Engineer: A tryptophan sits among the helices at this site on our target, a plasmid stabilization system protein from Bryobacterales. The binder is a nanobody.

Target sequence: MTARFVLTPAAREDVLQIWNYIAEDSVDNADRVLARLYDSFSRLAQNPGIGHHREDLADERHRFWNVYSYVVAYRWDTNPVQIIAIVHGARDLEAFFQRRIGDRLE

Starting nanobody: QVQLVESGGGLVQAGDSLRLSCAASGRLEDFLFLGWFRQAPGKERERVASIGTDLDIIDYADSVKGRFTISRDNAKRTLYLQMNTLKPEDTAVYYCAAKRVGSYDYWGQGTQVTVSS

Structure prediction before any mutation:
Amino acid sequence: MTARFVLTPAAREDVLQIWNYIAEDSVDNADRVLARLYDSFSRLAQNPGIGHHREDLADERHRFWNVYSYVVAYRWDTNPVQIIAIVHGARDLEAFFQRRIGDRLE
Amino acid sequence: QVQLVESGGGLVQAGDSLRLSCAASGRLEDFLFLGWFRQAPGKERERVASIGTDLDIIDYADSVKGRFTISRDNAKRTLYLQMNTLKPEDTAVYYCAAKRVGSYDYWGQGTQVTVSS
């Protein structure tokens, strides 16, 4: 029985938007990035503690992991591990995670 | 080892429709992408359409956009290609394929589609 992950509906949309953006230039590169993301999700499912906390972005229930220039946010204390977001690191992460998670506001 | 078996090919006239099926002996979810490829005599094999197994990430070759539709049924372990408004240039052997990462490593034996004018 392999450790499992699940993408939230919002995280699934994040992956689709990333794929579509890259695929405008190269479908092969888009497929490669997708494969690396899914490989990383599997790694997080097997060892949820390898990510780091970002108290500026979310509470302690969330951890963060970098894949290329993307930031993956996940619930590390659930079974299966929940992938919450994938967002490019150059974006305004505080604004993004306030919208996605919300708990950080309090 | 997963086996892929195509069916639904045949001889049709221009303007007709065909639906190809690809039965897998294992779970589709074990791959990241599934695809349909085709090879006409004397030409290189080309990708016709691809679909993600977890996400509905779908890509079509320009020559078939608007005419062909790829789909999958994970419970039935089956990949489909609905081919509408067929043209003589669609004549080829059509292959079902799957990949985990990198290149497509799993292939069916192919099914012949012949479109006459």

Analyst: Every structure and binding outcome here is a computed prediction, not a measurement. Numbering runs sequentially along each chain, with no antibody scheme, and all substitutions are in the binder.

Engineer: Binder Leu32, in CDR1, rests against target Leu34, Ala35 and Tyr38. Binder Leu55, in CDR2, meets target Arg12, Val15, Leu16 and Tyr38. What happens to binding with L32F/L55P?

Analyst: Predicted binding decreases sharply, and no reliable pose emerges. The ring may crowd the helix, or proline may distort CDR2.

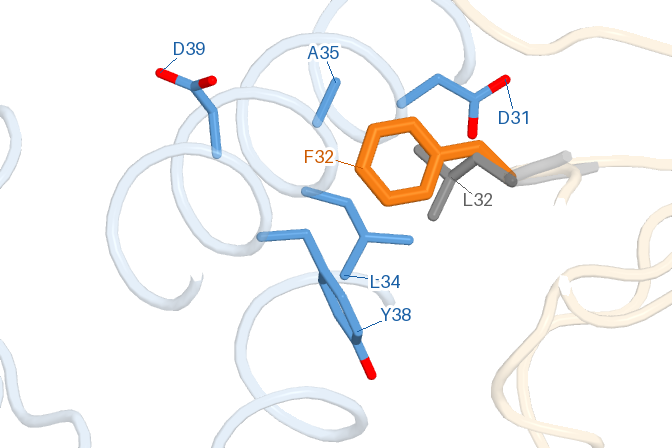
L32F overlaid on the earlier pose, with the old side chain gray, the new one orange, and target residues including Leu34, Ala35 and Tyr38 blue. In every panel, a dashed line is a polar contact in that particular model; the text counts only contacts that most of the models share.

Engineer: Consider L32T/L55R, at the same two leucines flanking target Tyr38. Does it raise, lower or preserve binding?

Analyst: It lowers predicted binding greatly, leaving the binder's placement uncertain. Polar replacements probably suit this greasy patch poorly, and target Arg12 could repel the new arginine.

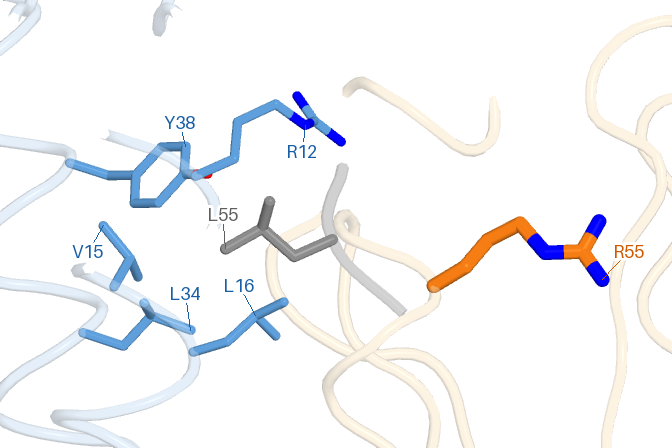
L55R overlaid on the earlier pose, near target Arg12, Val15 and Leu16.

Engineer: Binder Phe33, in CDR1, touches target Asp31 and Leu34. Is F33Y/L55Y, which also replaces the leucine by target Val15, an upgrade?

Analyst: No, it's a large predicted downgrade, without a dependable pose. Both positions gain bulk and a hydroxyl, which may be hard to bury.

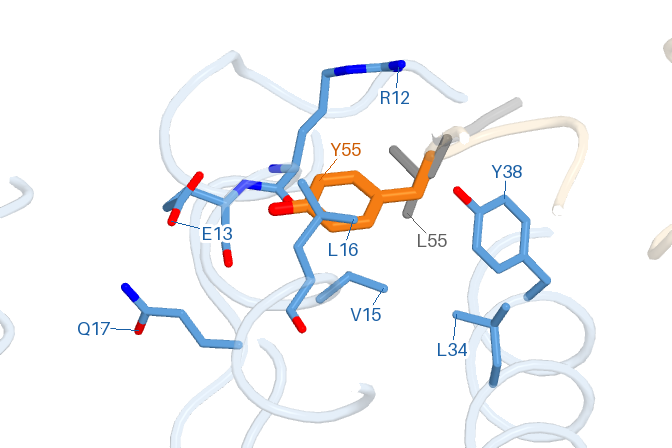
L55Y overlaid on the earlier pose, near target Arg12, Val15 and Leu16.

Engineer: F33E/I57V changes that phenylalanine and CDR2's Ile57, which lies against target Leu16 and the tryptophan, Trp19. Does it gain or lose affinity?

Analyst: It loses much of its predicted affinity, and its contacts are uncertain. Glutamate may be repelled by target Asp31, while valine offers less hydrophobic surface.

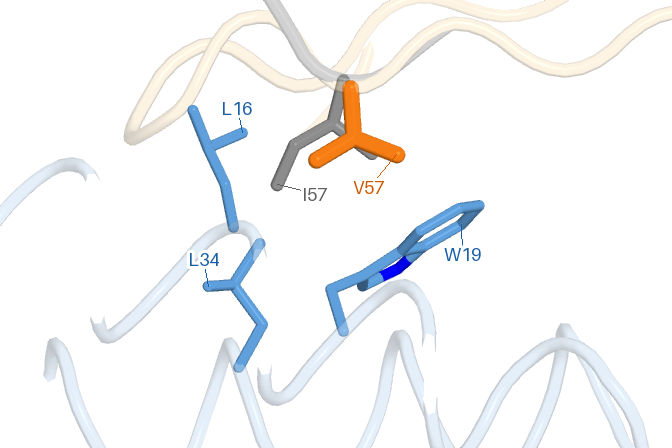
I57V overlaid on the earlier pose, beside target Leu16, Trp19 and Leu34.

Engineer: In CDR2, Asp54 makes a salt bridge and backbone hydrogen bond with target Arg12, and both touches and hydrogen-bonds to target Tyr38. Binder Asp59 meets target Val27. Does D54N/D59Y bring stronger binding?

Analyst: No, predicted binding roughly matches the start, which is retained. Binder Asn54 keeps only the backbone bond, and Leu55 loses target Leu16. Binder Tyr59 and framework Arg47 both touch target Val27, perhaps offsetting those losses.

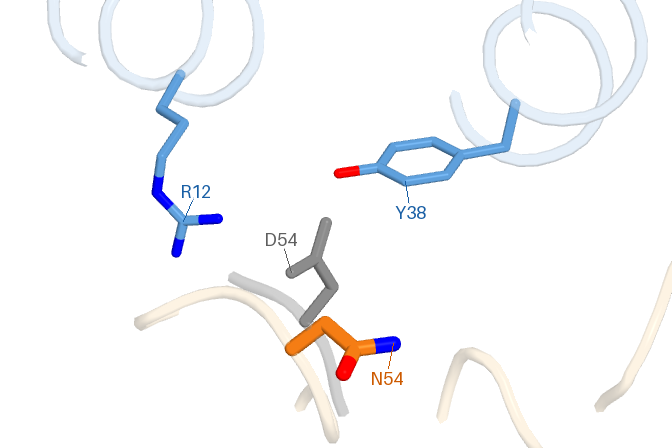
D54N beside target Arg12 and Tyr38.

Engineer: Suppose L32E/I58R goes in. Binder Leu32 sits against target Leu34, Ala35 and Tyr38, while CDR2's Ile58 has no steady contact. What happens?

Analyst: Computed binding falls steeply, with no trustworthy pose. Burying glutamate against nonpolar surface is probably costly, though the arginine may also disturb the binder.

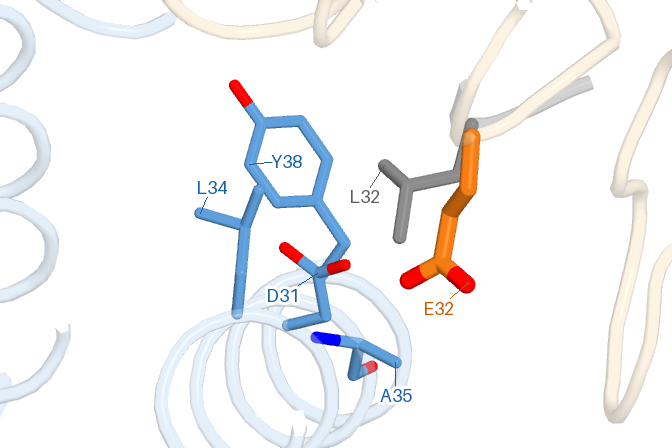
L32E overlaid on the earlier pose, near target Leu34, Ala35 and Tyr38.

Engineer: Consider E29D/L32F, changing that same leucine and CDR1's Glu29, which has no regular partner. Is binding raised, lowered or preserved?

Analyst: Lowered, in the prediction, and the pose is unresolved. A second setback with phenylalanine here suggests limited room, although neither trial isolates it.

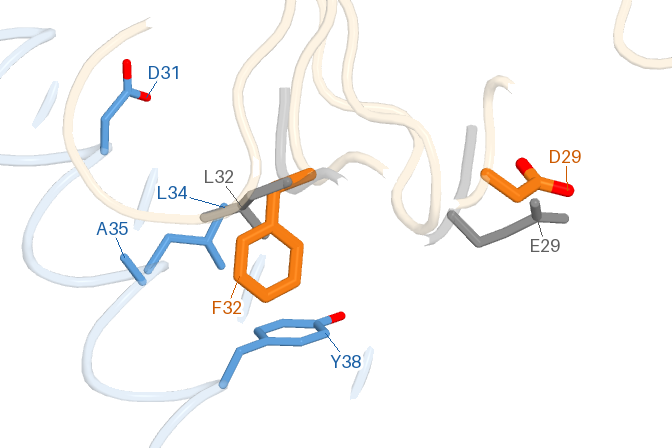
L32F and E29D, with target Leu34, Ala35 and Tyr38.

Engineer: Is F33Y/D59N an upgrade? It alters the ring against target Asp31 and Leu34, and the aspartate against target Val27.

Analyst: No, it's a predicted downgrade, so the start remains the best design so far. The added hydroxyl may fit badly, but there is no firm pose to explain the loss.

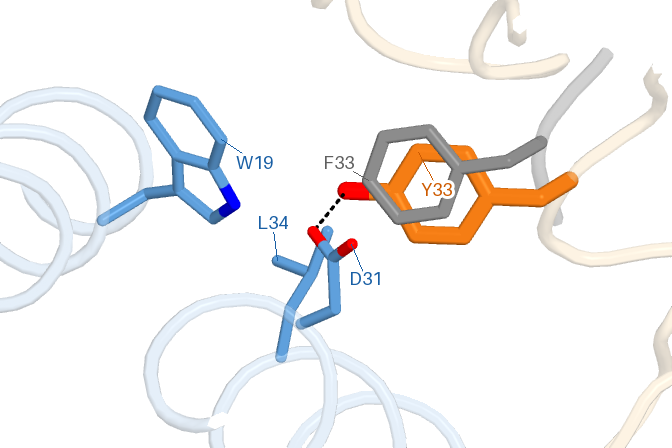
F33Y near target Trp19, Asp31 and Leu34.

Engineer: L32V/L55I replaces both leucines touching target Tyr38. Explain whether it gains or loses affinity.

Analyst: It gains predicted affinity and becomes the best design so far. Binder Val32 touches target Ala35 and Tyr38, and binder Ile55 touches target Arg12 and Val15. Contacts are fewer, so they don't explain the gain. One or both of these beta-branched side chains may fit with less strain.

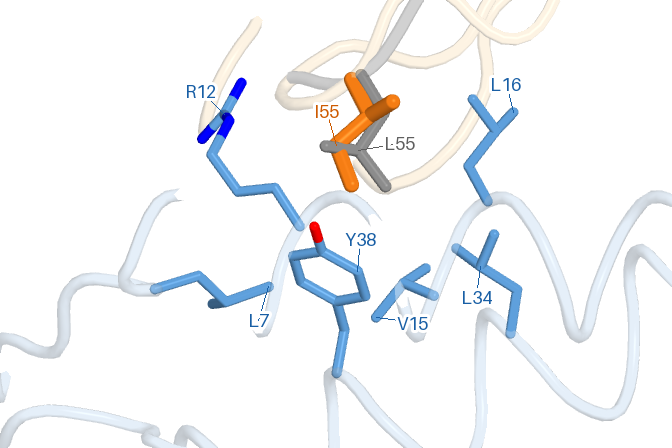
L55I among target Arg12, Val15, Leu16 and Tyr38.

Engineer: From that design, does I55L/D56G strengthen binding? Binder Ile55 meets target Arg12 and Val15, while binder Asp56 has no lasting contact.

Analyst: No, modelled binding weakens. Binder Leu55 keeps the same partners and Gly56 finds none, so contacts offer no explanation. Glycine might make CDR2 too flexible.

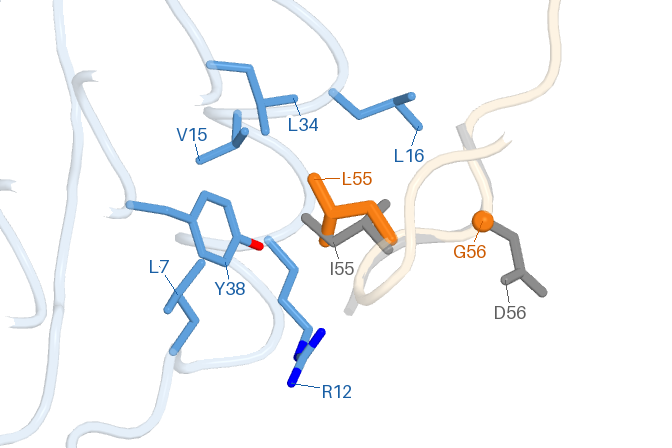
I55L and D56G, with target Arg12, Val15 and Leu16.

Engineer: Binder Val32 leans on target Ala35 and Tyr38, and CDR3's Asp105 has no stable target partner. What happens with V32F/D105P?

Analyst: Expected binding decreases heavily, and no convincing pose appears. Crowding by phenylalanine is again plausible, but proline could also reshape CDR3.

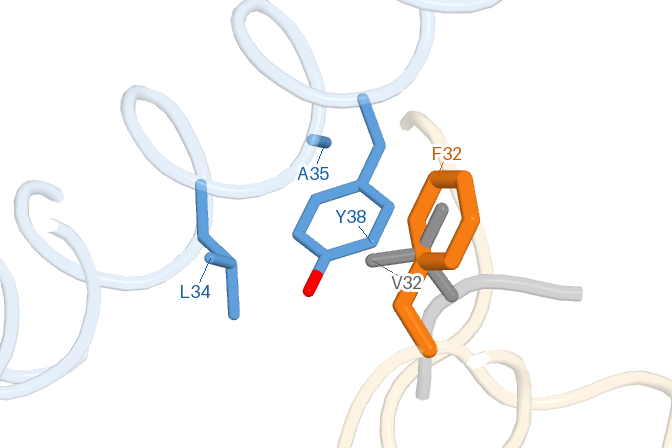
V32F beside target Leu34, Ala35 and Tyr38.

Engineer: Consider V32L/I55A, enlarging the valine by target Ala35 and trimming the isoleucine by target Arg12 and Val15. Which way does binding move?

Analyst: It is predicted to drop. Binder Leu32 keeps valine's partners, but Ala55 only grazes target Arg12, Val15 and Tyr38. Binder Asp54 loses its backbone bond to target Arg12, binder Ile57 loses target Leu16, and binder Arg47 loses a salt bridge to target Asp28. Despite a new bridge from binder Lys99 to target Asp31, alanine may be too small to keep CDR2 seated.

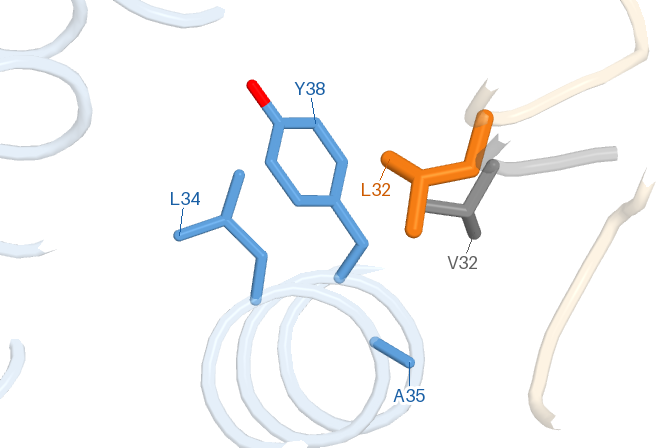
V32L beside target Leu34, Ala35 and Tyr38.

Engineer: Binder Phe33 still meets target Asp31 and Leu34, and binder Ile55 meets target Arg12 and Val15. Is F33L/I55L an upgrade?

Analyst: Yes, it's a predicted upgrade, and both substitutions carry forward alongside Val32. Binder Leu33 keeps the ring's partners, while Leu55 adds target Leu16. Since I55L also appeared in a losing pair, a better fit at position 33 is plausible, though unproven.

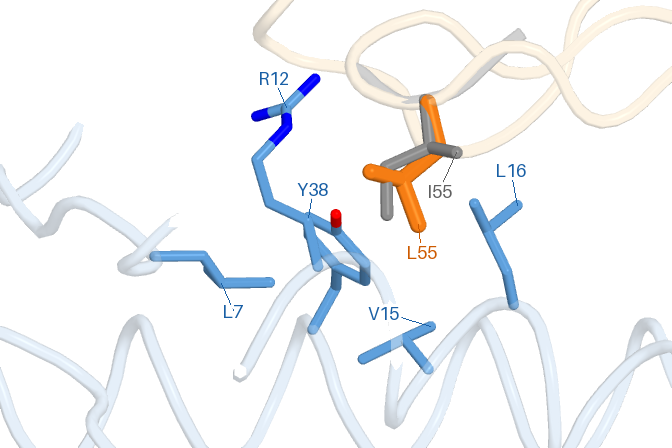
I55L among target Arg12, Val15 and Leu16.

Engineer: Does L33F/I57V gain or lose affinity against that design? Binder Leu33 touches target Asp31 and Leu34, and binder Ile57 now spans target Leu16, Trp19 and Leu34.

Analyst: It loses a great deal of computed affinity. Binder Phe33 has the same partners, but Val57 reaches only target Trp19. Isoleucine's extra carbon probably fills useful space, though the returning ring may share the blame.

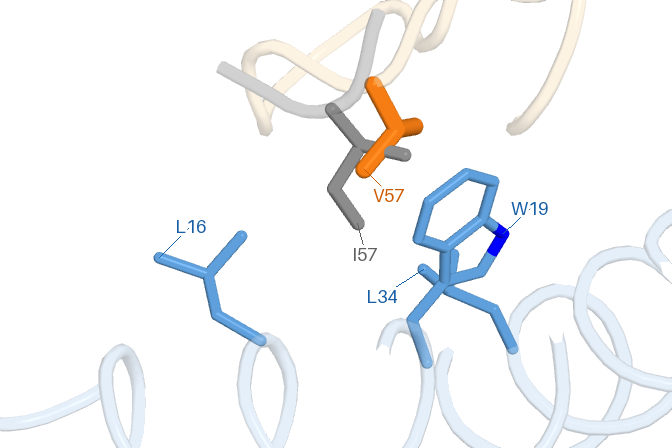
I57V beside target Leu16, Trp19 and Leu34.

Engineer: L33W/D54V replaces the leucine by target Asp31 and the aspartate bonded to target Arg12 and Tyr38. Does stronger binding result?

Analyst: No, predicted binding weakens severely, with no settled pose. Valine cannot make aspartate's side-chain bonds, but D54N/D59Y tolerated losing them, so tryptophan's bulk or valine's shape may matter more.

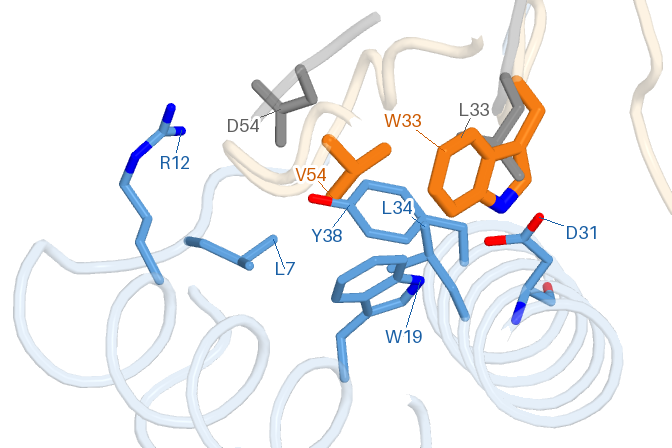
D54V and L33W overlaid on the earlier pose, with target Arg12, Asp31, Leu34 and Tyr38.

Engineer: What happens if L33F/G52F goes in? It changes that same leucine and CDR2's Gly52, which makes no consistent contact.

Analyst: Predicted binding decreases greatly, and the pose shifts. Binder Phe52 lands on target Leu34 and Tyr38, and binder Phe33 on target Asp31 and Ala35. In CDR3, Lys99 gains target Ala35, and the loop's Gly102 forms a backbone hydrogen bond to target Asp39. However, binder Val32 and Ile57 both lose target Leu34, and the valine also loses target Ala35. The added bulk seems to displace better packing.

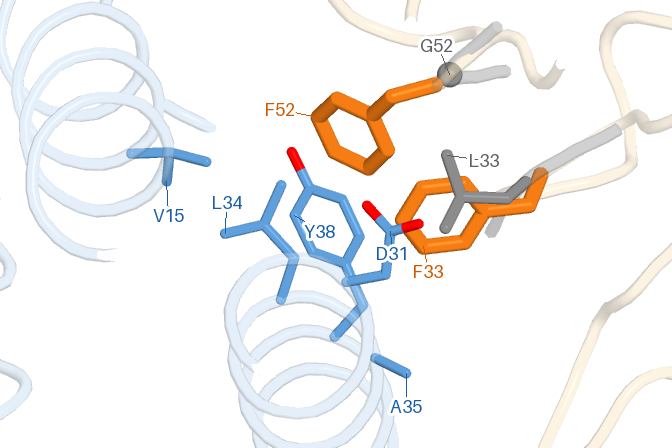
L33F and G52F, with target Asp31, Leu34, Ala35 and Tyr38.

Engineer: Consider K99T/V101N in CDR3. Binder Lys99 only brushes target Asp31 and Ala35, while binder Val101 rests against target Asp39. Does it raise, lower or preserve binding?

Analyst: It raises predicted binding, and both substitutions are kept. Binder Thr99 has no steady contact, and Asn101 just skims target Arg32 and Ala35, so contacts explain little. Asparagine may suit this charged edge better than valine, or removing lysine may ease crowding.

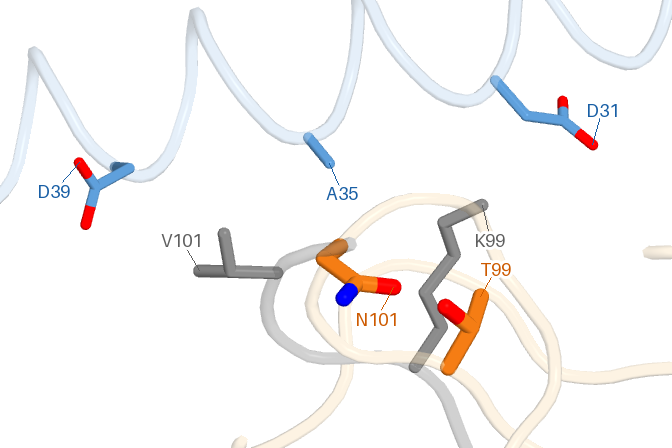
V101N and K99T, with target Asp31, Ala35 and Asp39.

Engineer: Binder Leu55 now meets target Arg12 and Val15, and CDR3's Tyr104 lightly touches target Asp31. Is L55G/Y104D an upgrade over the best design so far?

Analyst: No, it's a major predicted downgrade, with no reliable placement. Glycine removes a hydrophobic side chain and may loosen the loop, while target Asp31 could repel the new aspartate.

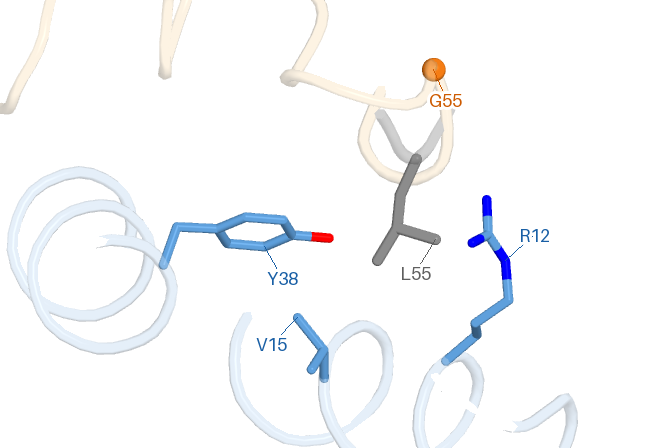
L55G overlaid on the earlier pose, near target Arg12, Val15 and Tyr38.

Engineer: Which design comes out best overall?

Analyst: The one carrying L32V/F33L/K99T/V101N, with position 55 back at leucine. It is predicted to bind far better than the start, with a confidently modelled interface.

Final sequence: QVQLVESGGGLVQAGDSLRLSCAASGRLEDFVLLGWFRQAPGKERERVASIGTDLDIIDYADSVKGRFTISRDNAKRTLYLQMNTLKPEDTAVYYCAATRNGSYDYWGQGTQVTVSS

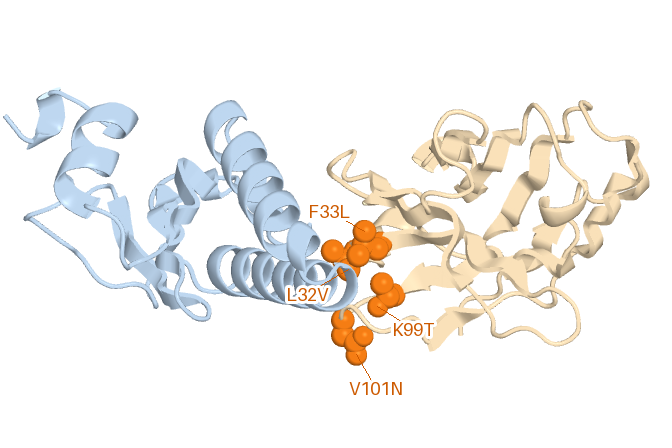
The final complex, with the target pale blue, the binder pale orange, and side chains that differ from the start as orange spheres.

Engineer: So what does this target want from a binder?

Analyst: The predictions favor moderately sized aliphatic side chains against its helices. In CDR1, Val32 covers target Leu34, Ala35 and Tyr38, and binder Leu33 meets target Asp31 and Leu34. In CDR2, they favor leucine or isoleucine at 55, against target Arg12 and Val15, and isoleucine at 57, spanning target Leu16, Trp19 and Leu34.

Polar residues surround that core. Binder Asp54 bonds to target Arg12 and Tyr38, and binder Asp59 touches target Trp19 and Val27, although asparagine and tyrosine together do about as well there. Framework Arg47 forms salt bridges with target Asp28 and Asp31. In CDR3, neutral, polar Thr99 and Asn101 are favored as a pair. Binder Arg27 remains close to target Arg4, a possible repulsion that no trial addresses.

The predictions disfavor variants with rings or polar groups at binder positions 32 and 33, bulk at 52, a shorter side chain at 57, or a tiny, charged, aromatic or proline residue at 55. Every trial changes two positions, so each single-position preference is an inference.